# Fitting a nanobody to a flagellar rod protein

How does a binder grip helices whose side chains are largely small or nonpolar? Such a surface offers few charges to pair with, so shape, buried hydrocarbon and well-placed hydrogen bonds must do the work. The target here is a flagellar basal body rod protein from Desulfovibrionaceae, and the binder is a nanobody.

Target sequence: MSIDVNVQALGGFATAAAVTANNVANSNTPGFKQSRTEFETGPDGEGMRVGSIDVDNSPGPAIPASGLPEDGGPARLAPGLIEGSNTDIGTQMVDLGLVQNAYAANVAAVRTQDQLAGTVLDMIA

Starting nanobody: QVQLVESGGGSVQAGGSLRLSCAASGSTFILIAMGWFRQAPGKEREGVAALLPLTGSTYYADSVKGRFTVSLDNAKNTVYLQMNSLKPEDTALYYCAAKGHPVDNNRVSSPYTYWGQGTQVTVSA

In silico complex, binder last:
């Protein structure tokens, strides 16, 4: 049971890392709205799993539209200004580091209990 | 749509080497885990090797430890299985499997596992 909890957490932290990395990758994408991973308690109140991936629709900052077409792009906030990504890159970079560390800790726990490739391969399948 | 295409299979004499490739194509995709699986005639499919890209951790079935190496080339979206010191017992249809997040319109969706069609490996005594 305890090793199954660690494997369940691997899936959850991998999802969080993917979502956070995507937010960082789009920190300069005009109009981008960052997402966040919401966790929930796993079966029988043990462990964790992803409950949802939610979009944060808060407004992004006004940025210069220099180099962007007048047509076909995101709506302008004002002449020469367009909405930037609402990604808070400082927070996202910290969160990515924390998730990577939690992921690594769960990998180490699986290895300490002499869990073999079968456990990781079952997570794939 | 993500598609996995295996290549590199073939026939080799015992003691020889082969390198399998698994190339991902199609939609943008954030890889969580990758595994190589095999199925010999009359036997159940078994896991061979796995790779967790977030930490670089690799896992191997006991029967292939020390002989097989799994690796990832992020630039080519390609995963490799280097098979050395091949034995007749390694004869099987080898499948690539990848679990990851599809990305569409810069949005990350729930994880999904994709499978290749398989590539035959035959090892003569």
């Amino acid at each position: 049971m305890s090793i199954d909890v660690n494997v369940q957490a691997l899936g959850g932290f991998a999802t969080a890392a993917a979502v956070t990395a995507n937010n960082v990758a789009n920190s300069n994408t005009p109009g981008f709205k960052q997402s966040r991973t919401e966790f929930e308690t796993g079966p029988d109140g043990e462990g964790m799993r992803v409950g949802s991936i939610d979009v944060d629709n808060s407004p992004g900052p006004a940025i210069p539209a220099s180099g962007l077409p007048e047509d076909g792009g995101p709506a302008r906030l004002a002449p020469g200004l367009i909405e930037g990504s609402n990604t808070d890159i400082g927070t996202q970079m910290v969160d990515l580091g924390l998730v990577q560390n939690a992921y690594a800790a769960n990998v180490a726990a699986v290895r300490t209990q002499d869990q073999l490739a079968g456990t990781v391969l079952d997570m794939i399948a | 749509q993500v598609q996995l295409v295996e290549s590199g299979g073939g026939s080799v004499q015992a003691g020889g080497s082969l390198r399998l490739s698994c190339a991902a194509s199609g939609s943008t995709f954030i890889l969580i885990a990758m595994g190589w699986f095999r199925q010999a005639p009359g036997k159940e499919r078994e896991g061979v090797a796995a790779l967790l890209p977030l930490t670089g951790s690799t896992y191997y079935a006991d029967s292939v430890k020390g002989r097989f190496t799994v690796s990832l080339d992020n630039a080519k979206n390609t995963v490799y299985l280097q098979m050395n010191s091949l034995k007749p017992e390694d004869t099987a249809l080898y499948y690539c499997a990848a679990k990851g997040h599809p990305v569409d319109n810069n949005r990350v969706s729930s994880p999904y596992t994709y499978w290749g069609q398989g590539t035959q490996v035959t090892v003569s005594a």

All structures and binding effects are computed estimates, untested by experiment. Residues are numbered sequentially along each chain, not by an antibody scheme. Each step mutates the template, the best design so far, and residues belong to the binder unless marked as the target's.

## Step 1. S57R

S57, in CDR2, only grazes target V107 and R111. Is the predicted binding tighter, looser or the same after S57R?

Result: About the same, so the template stays. Arginine merely brushes target V107, apparently burying little despite its length.

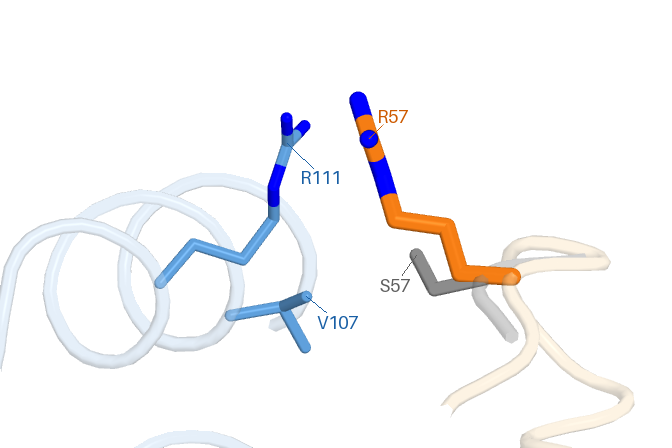
S57R beside target V107 and R111, with the old side chain gray, the new one orange and target residues blue. Throughout, dashed lines are the polar contacts of just the one model drawn; some don't hold up in repeat predictions, and the text doesn't count them.

## Step 2. V108I

V108, in CDR3, rests against target V19 and N22. How does V108I change the predicted affinity?

Result: It probably raises it, and this variant becomes the template. Isoleucine keeps both contacts and adds target A18, although L54 leaves target A17. The extra carbon likely fills space against the helix.

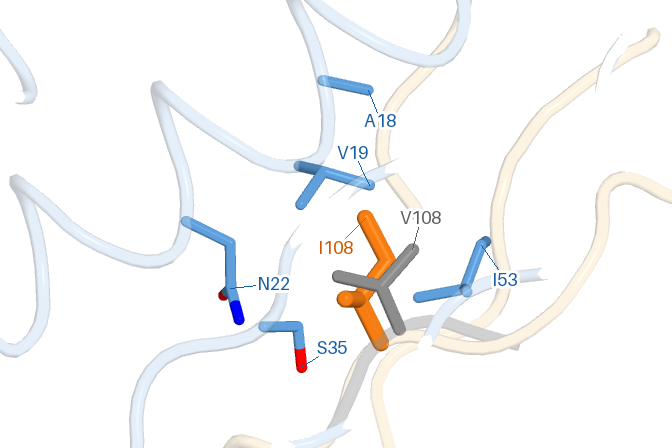
V108I with target A18, V19 and N22.

## Step 3. T55M

T55, in CDR2, lies against target Y103. Does T55M gain or lose predicted affinity?

Result: Neither, and it is set aside. Methionine also reaches target A104, and L54 regains target A17, but these contacts bring no evident benefit.

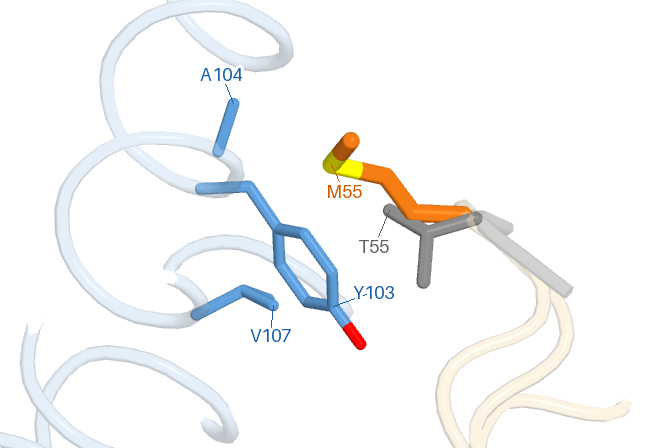
T55M with target Y103, A104 and V107.

## Step 4. I30F, A33L and R107D

In CDR1, I30 touches target A18 and A33 touches target I124. R107, in CDR3, meets target V55 and hydrogen-bonds to target S35 and the target K33 backbone. Would one anticipate weaker binding?

Result: Yes, much weaker binding is predicted, and the template stands. No reliable binding pose emerges. Larger CDR1 side chains may crowd the interface, and aspartate cannot donate arginine's hydrogen bonds, but these causes cannot be separated.

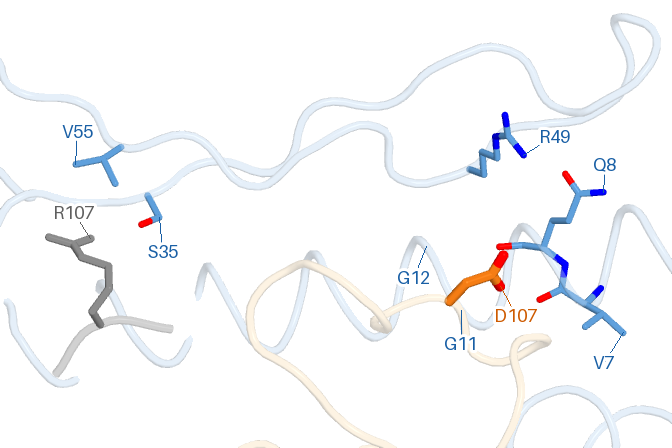
R107D laid onto the template's pose, near target S35, R49 and V55.

## Step 5. G35V and K99S

G35, in CDR1, skims target I124, while K99, in CDR3, hydrogen-bonds to the backbone of target M123. Is modelled binding tighter or looser?

Result: Far looser, with no trustworthy pose, so both are dropped. Serine is probably too short for lysine's bond, and valine may not fit where glycine sits.

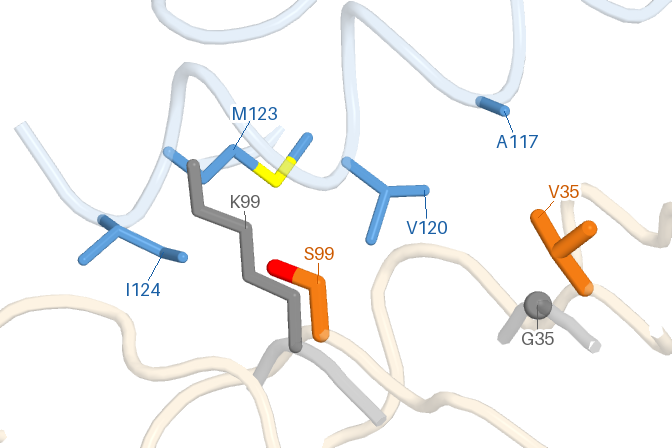
K99S and G35V near target V120, M123 and I124.

## Step 6. L52Y, T55M and S57H

In CDR2, L52 contacts target Y103 and V120, T55 contacts target Y103, and S57 hardly reaches target V107 and R111. Is this variant predicted to bind worse?

Result: No, far better, and it becomes the template. The pose shifts. Y52 spans target A14, V120 and I124; M55 covers target A17, Q100 and Y103; and H57 lies against target Y103 and V107. L54 moves onto target A17, A18 and A21, while N106 loses a hydrogen bond to target N22.

The larger side chains plausibly bridge neighbouring helices. Since T55M alone is neutral, the gain probably needs one or both new rings.

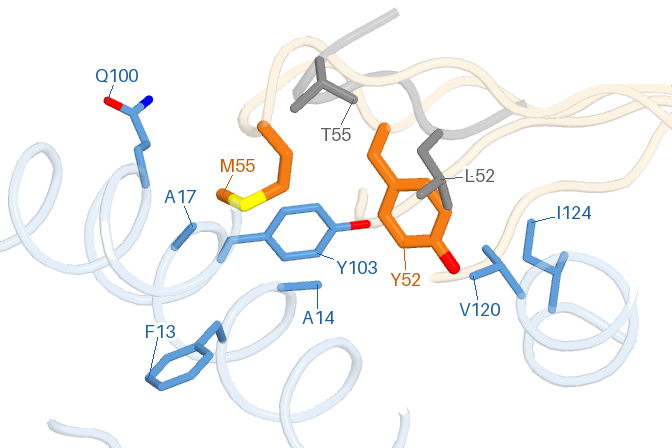
L52Y and T55M among target A14, A17, Q100, Y103, V120 and I124.

## Step 7. L31Y, Y52K and Y59W

L31 grazes target A18, and Y52 spans target A14, V120 and I124. Y59, in CDR2, hydrogen-bonds to target Y103 and covers target L116, A117 and V120. What is the predicted verdict: tighter, looser or the same?

Result: Much looser, and none is kept. The modelling finds no convincing pose. Lysine may bury a charge among nonpolar groups, and tryptophan may overfill the space, though neither is tested alone.

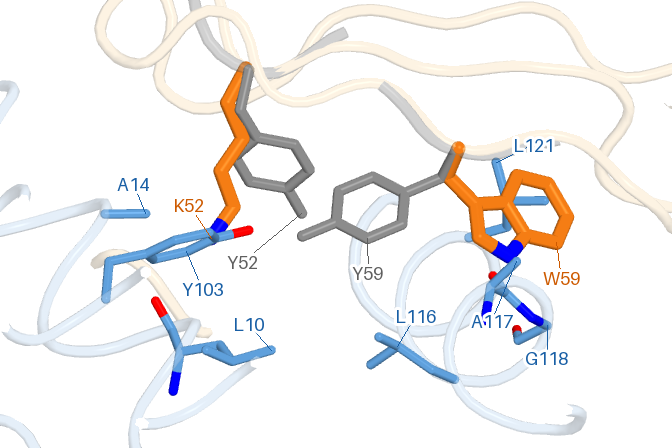
Y59W and Y52K laid onto the template's pose, near target A14, Y103, L116 and A117.

## Step 8. I30T and T113L

I30 leans on target A18 and N22. T113, in CDR3, hydrogen-bonds to the target I124 backbone. How does this pair change the expected affinity?

Result: It probably lowers it sharply, so the template stays. T30 keeps only target A18. L113 touches target I124 and A125 without the hydrogen bond, and F37 loses target L121. The new nonpolar contacts seem a poor trade for these losses.

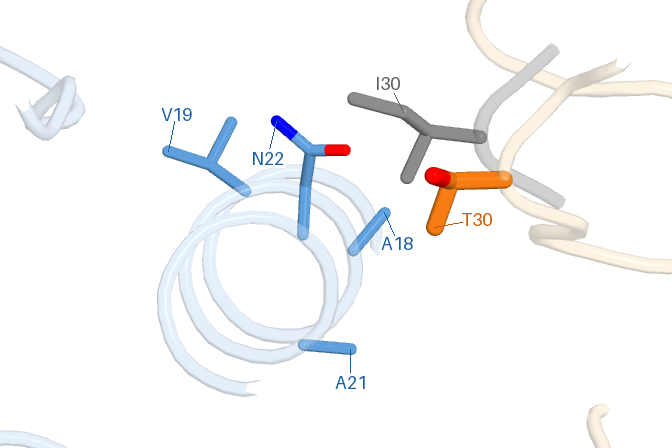
I30T beside target A18 and N22.

## Step 9. H101L and S110M

In CDR3, H101 touches and hydrogen-bonds to target T15, while S110 has no lasting partner. Is affinity predicted to be gained or lost?

Result: Gained, giving a new template. L101 contacts target T15 and I53, and M110 reaches target V50, S52 and I53. Together they probably bury enough of the target's strand to outweigh the lost hydrogen bond.

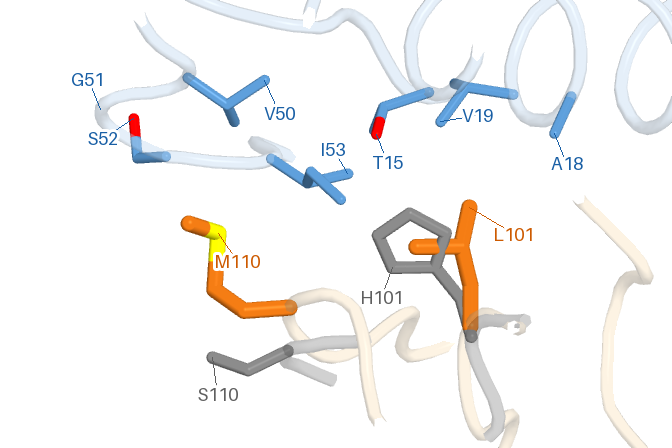
H101L and S110M with target T15, V50, S52 and I53.

## Step 10. L31F, L54E and N106D

L31 skims target A18. L54 covers target A17, A18 and A21, its backbone hydrogen-bonding to target Q100. N106 touches target F32 and hydrogen-bonds to the target K33 backbone. Should one expect weaker binding?

Result: Yes, weaker binding is expected, and all three are discarded. F31 still barely makes contact, E54 loses target A18, and D106 has no steady partner. Carboxylates likely suit neither the alanine patch nor a site where asparagine can donate a hydrogen bond.

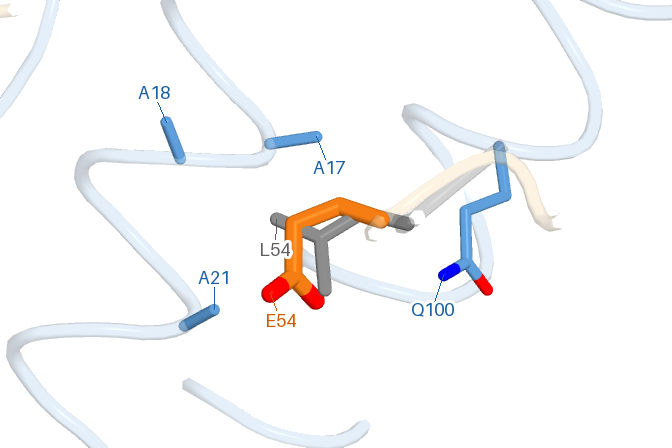
L54E with target A17, A18, A21 and Q100.

## Step 11. I32Y and L54W

I32, in CDR1, sits against target A14 and T15, and L54 against target A17, A18 and A21. Is computed binding tighter or looser?

Result: Far looser, so the template holds. Both rings keep the old contacts, and Y32 adds a hydrogen bond to the target G11 backbone. However, H57, N106 and M110 each lose a contact, suggesting that the bulk disturbs the wider fit.

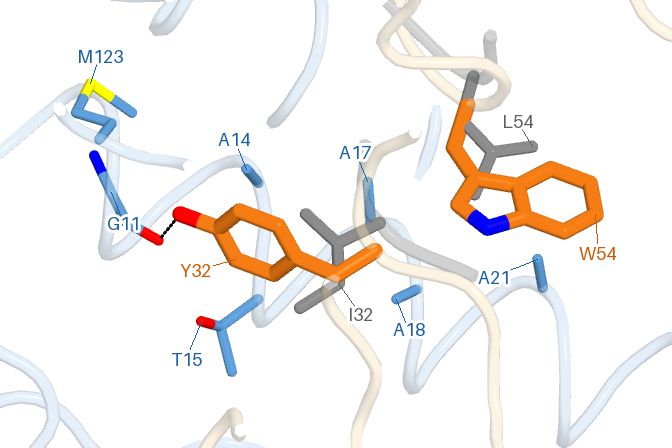
L54W and I32Y with target G11, A14, T15, A17, A18 and A21.

## Step 12. L54Q, M55Y and I108F

L54 holds the alanine patch and bonds to target Q100. M55 touches target A14, A17, Q100 and Y103, and I108 now rests on target I53. Is this variant expected to bind worse?

Result: Yes, much worse, and it is set aside. Q54 loses target A21 and the backbone bond, and Y55 leaves target A14 and A17. F108 adds target N22 and S35, which apparently cannot offset the poorer CDR2 fit.

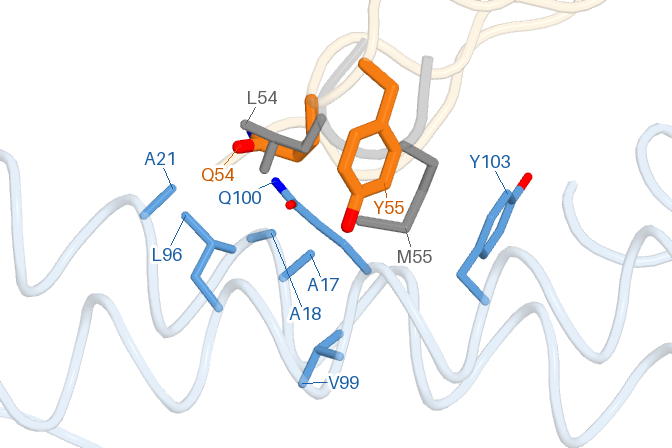
M55Y and L54Q with target A17, A18, A21, Q100 and Y103.

## Step 13. R107Y

R107 has no persistent target contact in the present template. Does R107Y make predicted binding tighter, looser or the same?

Result: Much the same, so arginine stays. Tyrosine reaches target V55, a contact perhaps too peripheral to matter.

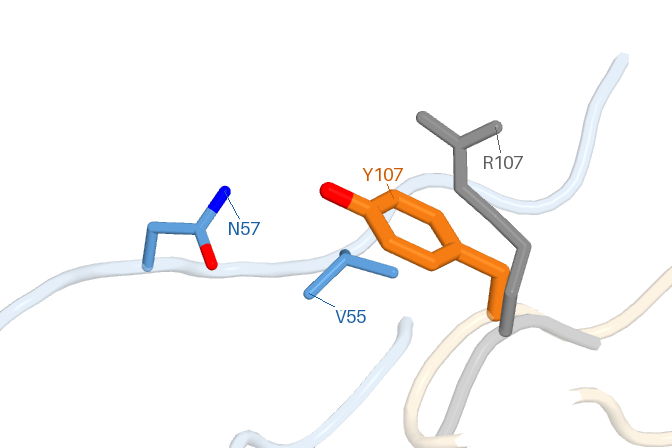
R107Y near target V55 and N57.

## Step 14. H57F and I108P

H57 lies against target Y103 and V107, and I108 against target I53. What happens to the modelled affinity?

Result: It is probably unchanged, and the template stays. F57 keeps both partners and adds target A104, while P108 switches to target S35. Either ring may serve at 57, although opposing effects could be cancelling.

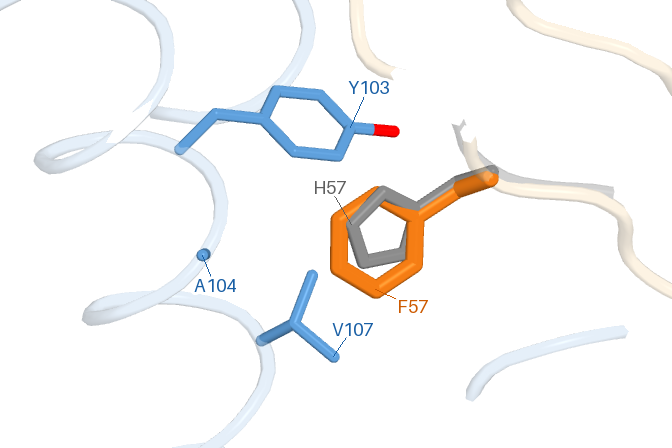
H57F with target Y103, A104 and V107.

## Step 15. A33K, Y52M and L101F

A33 touches target I124, Y52 spans target A14, V120 and I124, and L101 meets target T15 and I53. Does the variant gain or lose predicted affinity?

Result: It loses a great deal and is dropped. M52 gives up target A14 and I124 for target Y103, and F101 trades target I53 for target A18. K33 lies against target M123 and I124, displacing K99's packing there. Broken bridging contacts and a poorly solvated charge may both contribute.

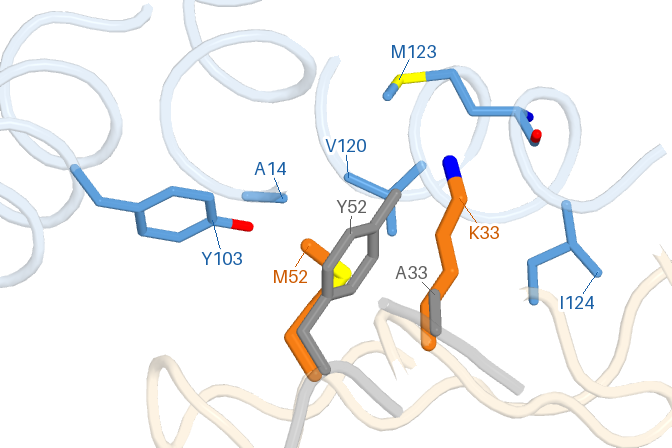
Y52M and A33K with target A14, Y103, V120, M123 and I124.

## Step 16. Y59F and P111T

Y59 hydrogen-bonds to target Y103 and covers target L116, A117 and V120. P111, in CDR3, only brushes target T15. Would one anticipate weaker binding?

Result: Yes, weaker binding is predicted, and neither is kept. F59 retains only target V120, while T111 stays marginal. The missing hydroxyl may have positioned the ring, though replacing proline could also loosen CDR3.

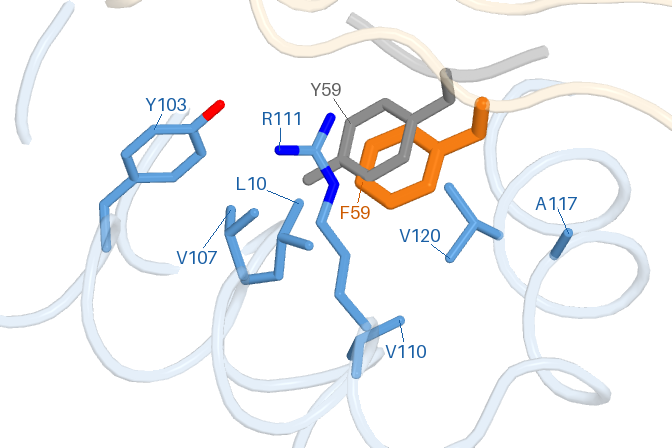
Y59F with target Y103, A117 and V120.

## What this target wants

The best design comes from step 9 and carries L52Y, T55M, S57H, H101L, V108I and S110M. Its modelled interface is confident, and it is predicted to bind far better than the start.

Final nanobody: QVQLVESGGGSVQAGGSLRLSCAASGSTFILIAMGWFRQAPGKEREGVAALYPLMGHTYYADSVKGRFTVSLDNAKNTVYLQMNSLKPEDTALYYCAAKGLPVDNNRISMPYTYWGQGTQVTVSA

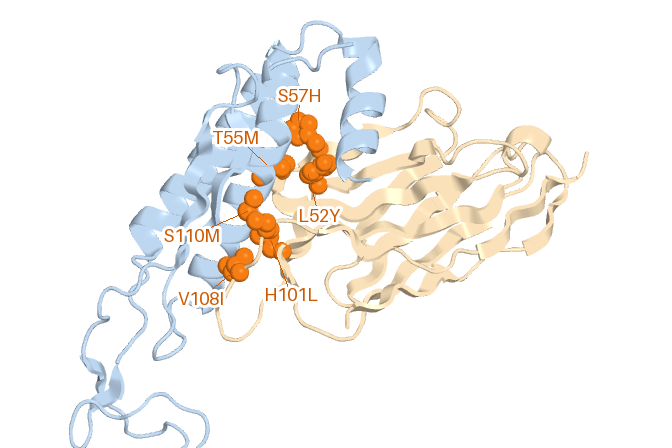
The final complex, target pale blue and binder pale orange, with side chains that differ from the start as orange spheres.

The predictions favor a CDR2 that bridges the helices: tyrosine at 52, leucine at 54 on the target's alanines, flexible methionine at 55, a ring at 57, and tyrosine at 59 bonding to target Y103. In CDR3, they favor nonpolar L101, I108 and M110 around target I53, with K99, N106 and T113 hydrogen-bonding to the target's backbone. Compact I30, I32 and A33 complete the fit, while framework F37 and W115 cover the target's C-terminal end.

They disfavor variants that put charge on nonpolar patches, enlarge closely packed CDR1 residues or remove those backbone bonds. Most of this evidence comes from combined mutations, so individual preferences remain inferences, and an added contact alone does not promise tighter predicted binding.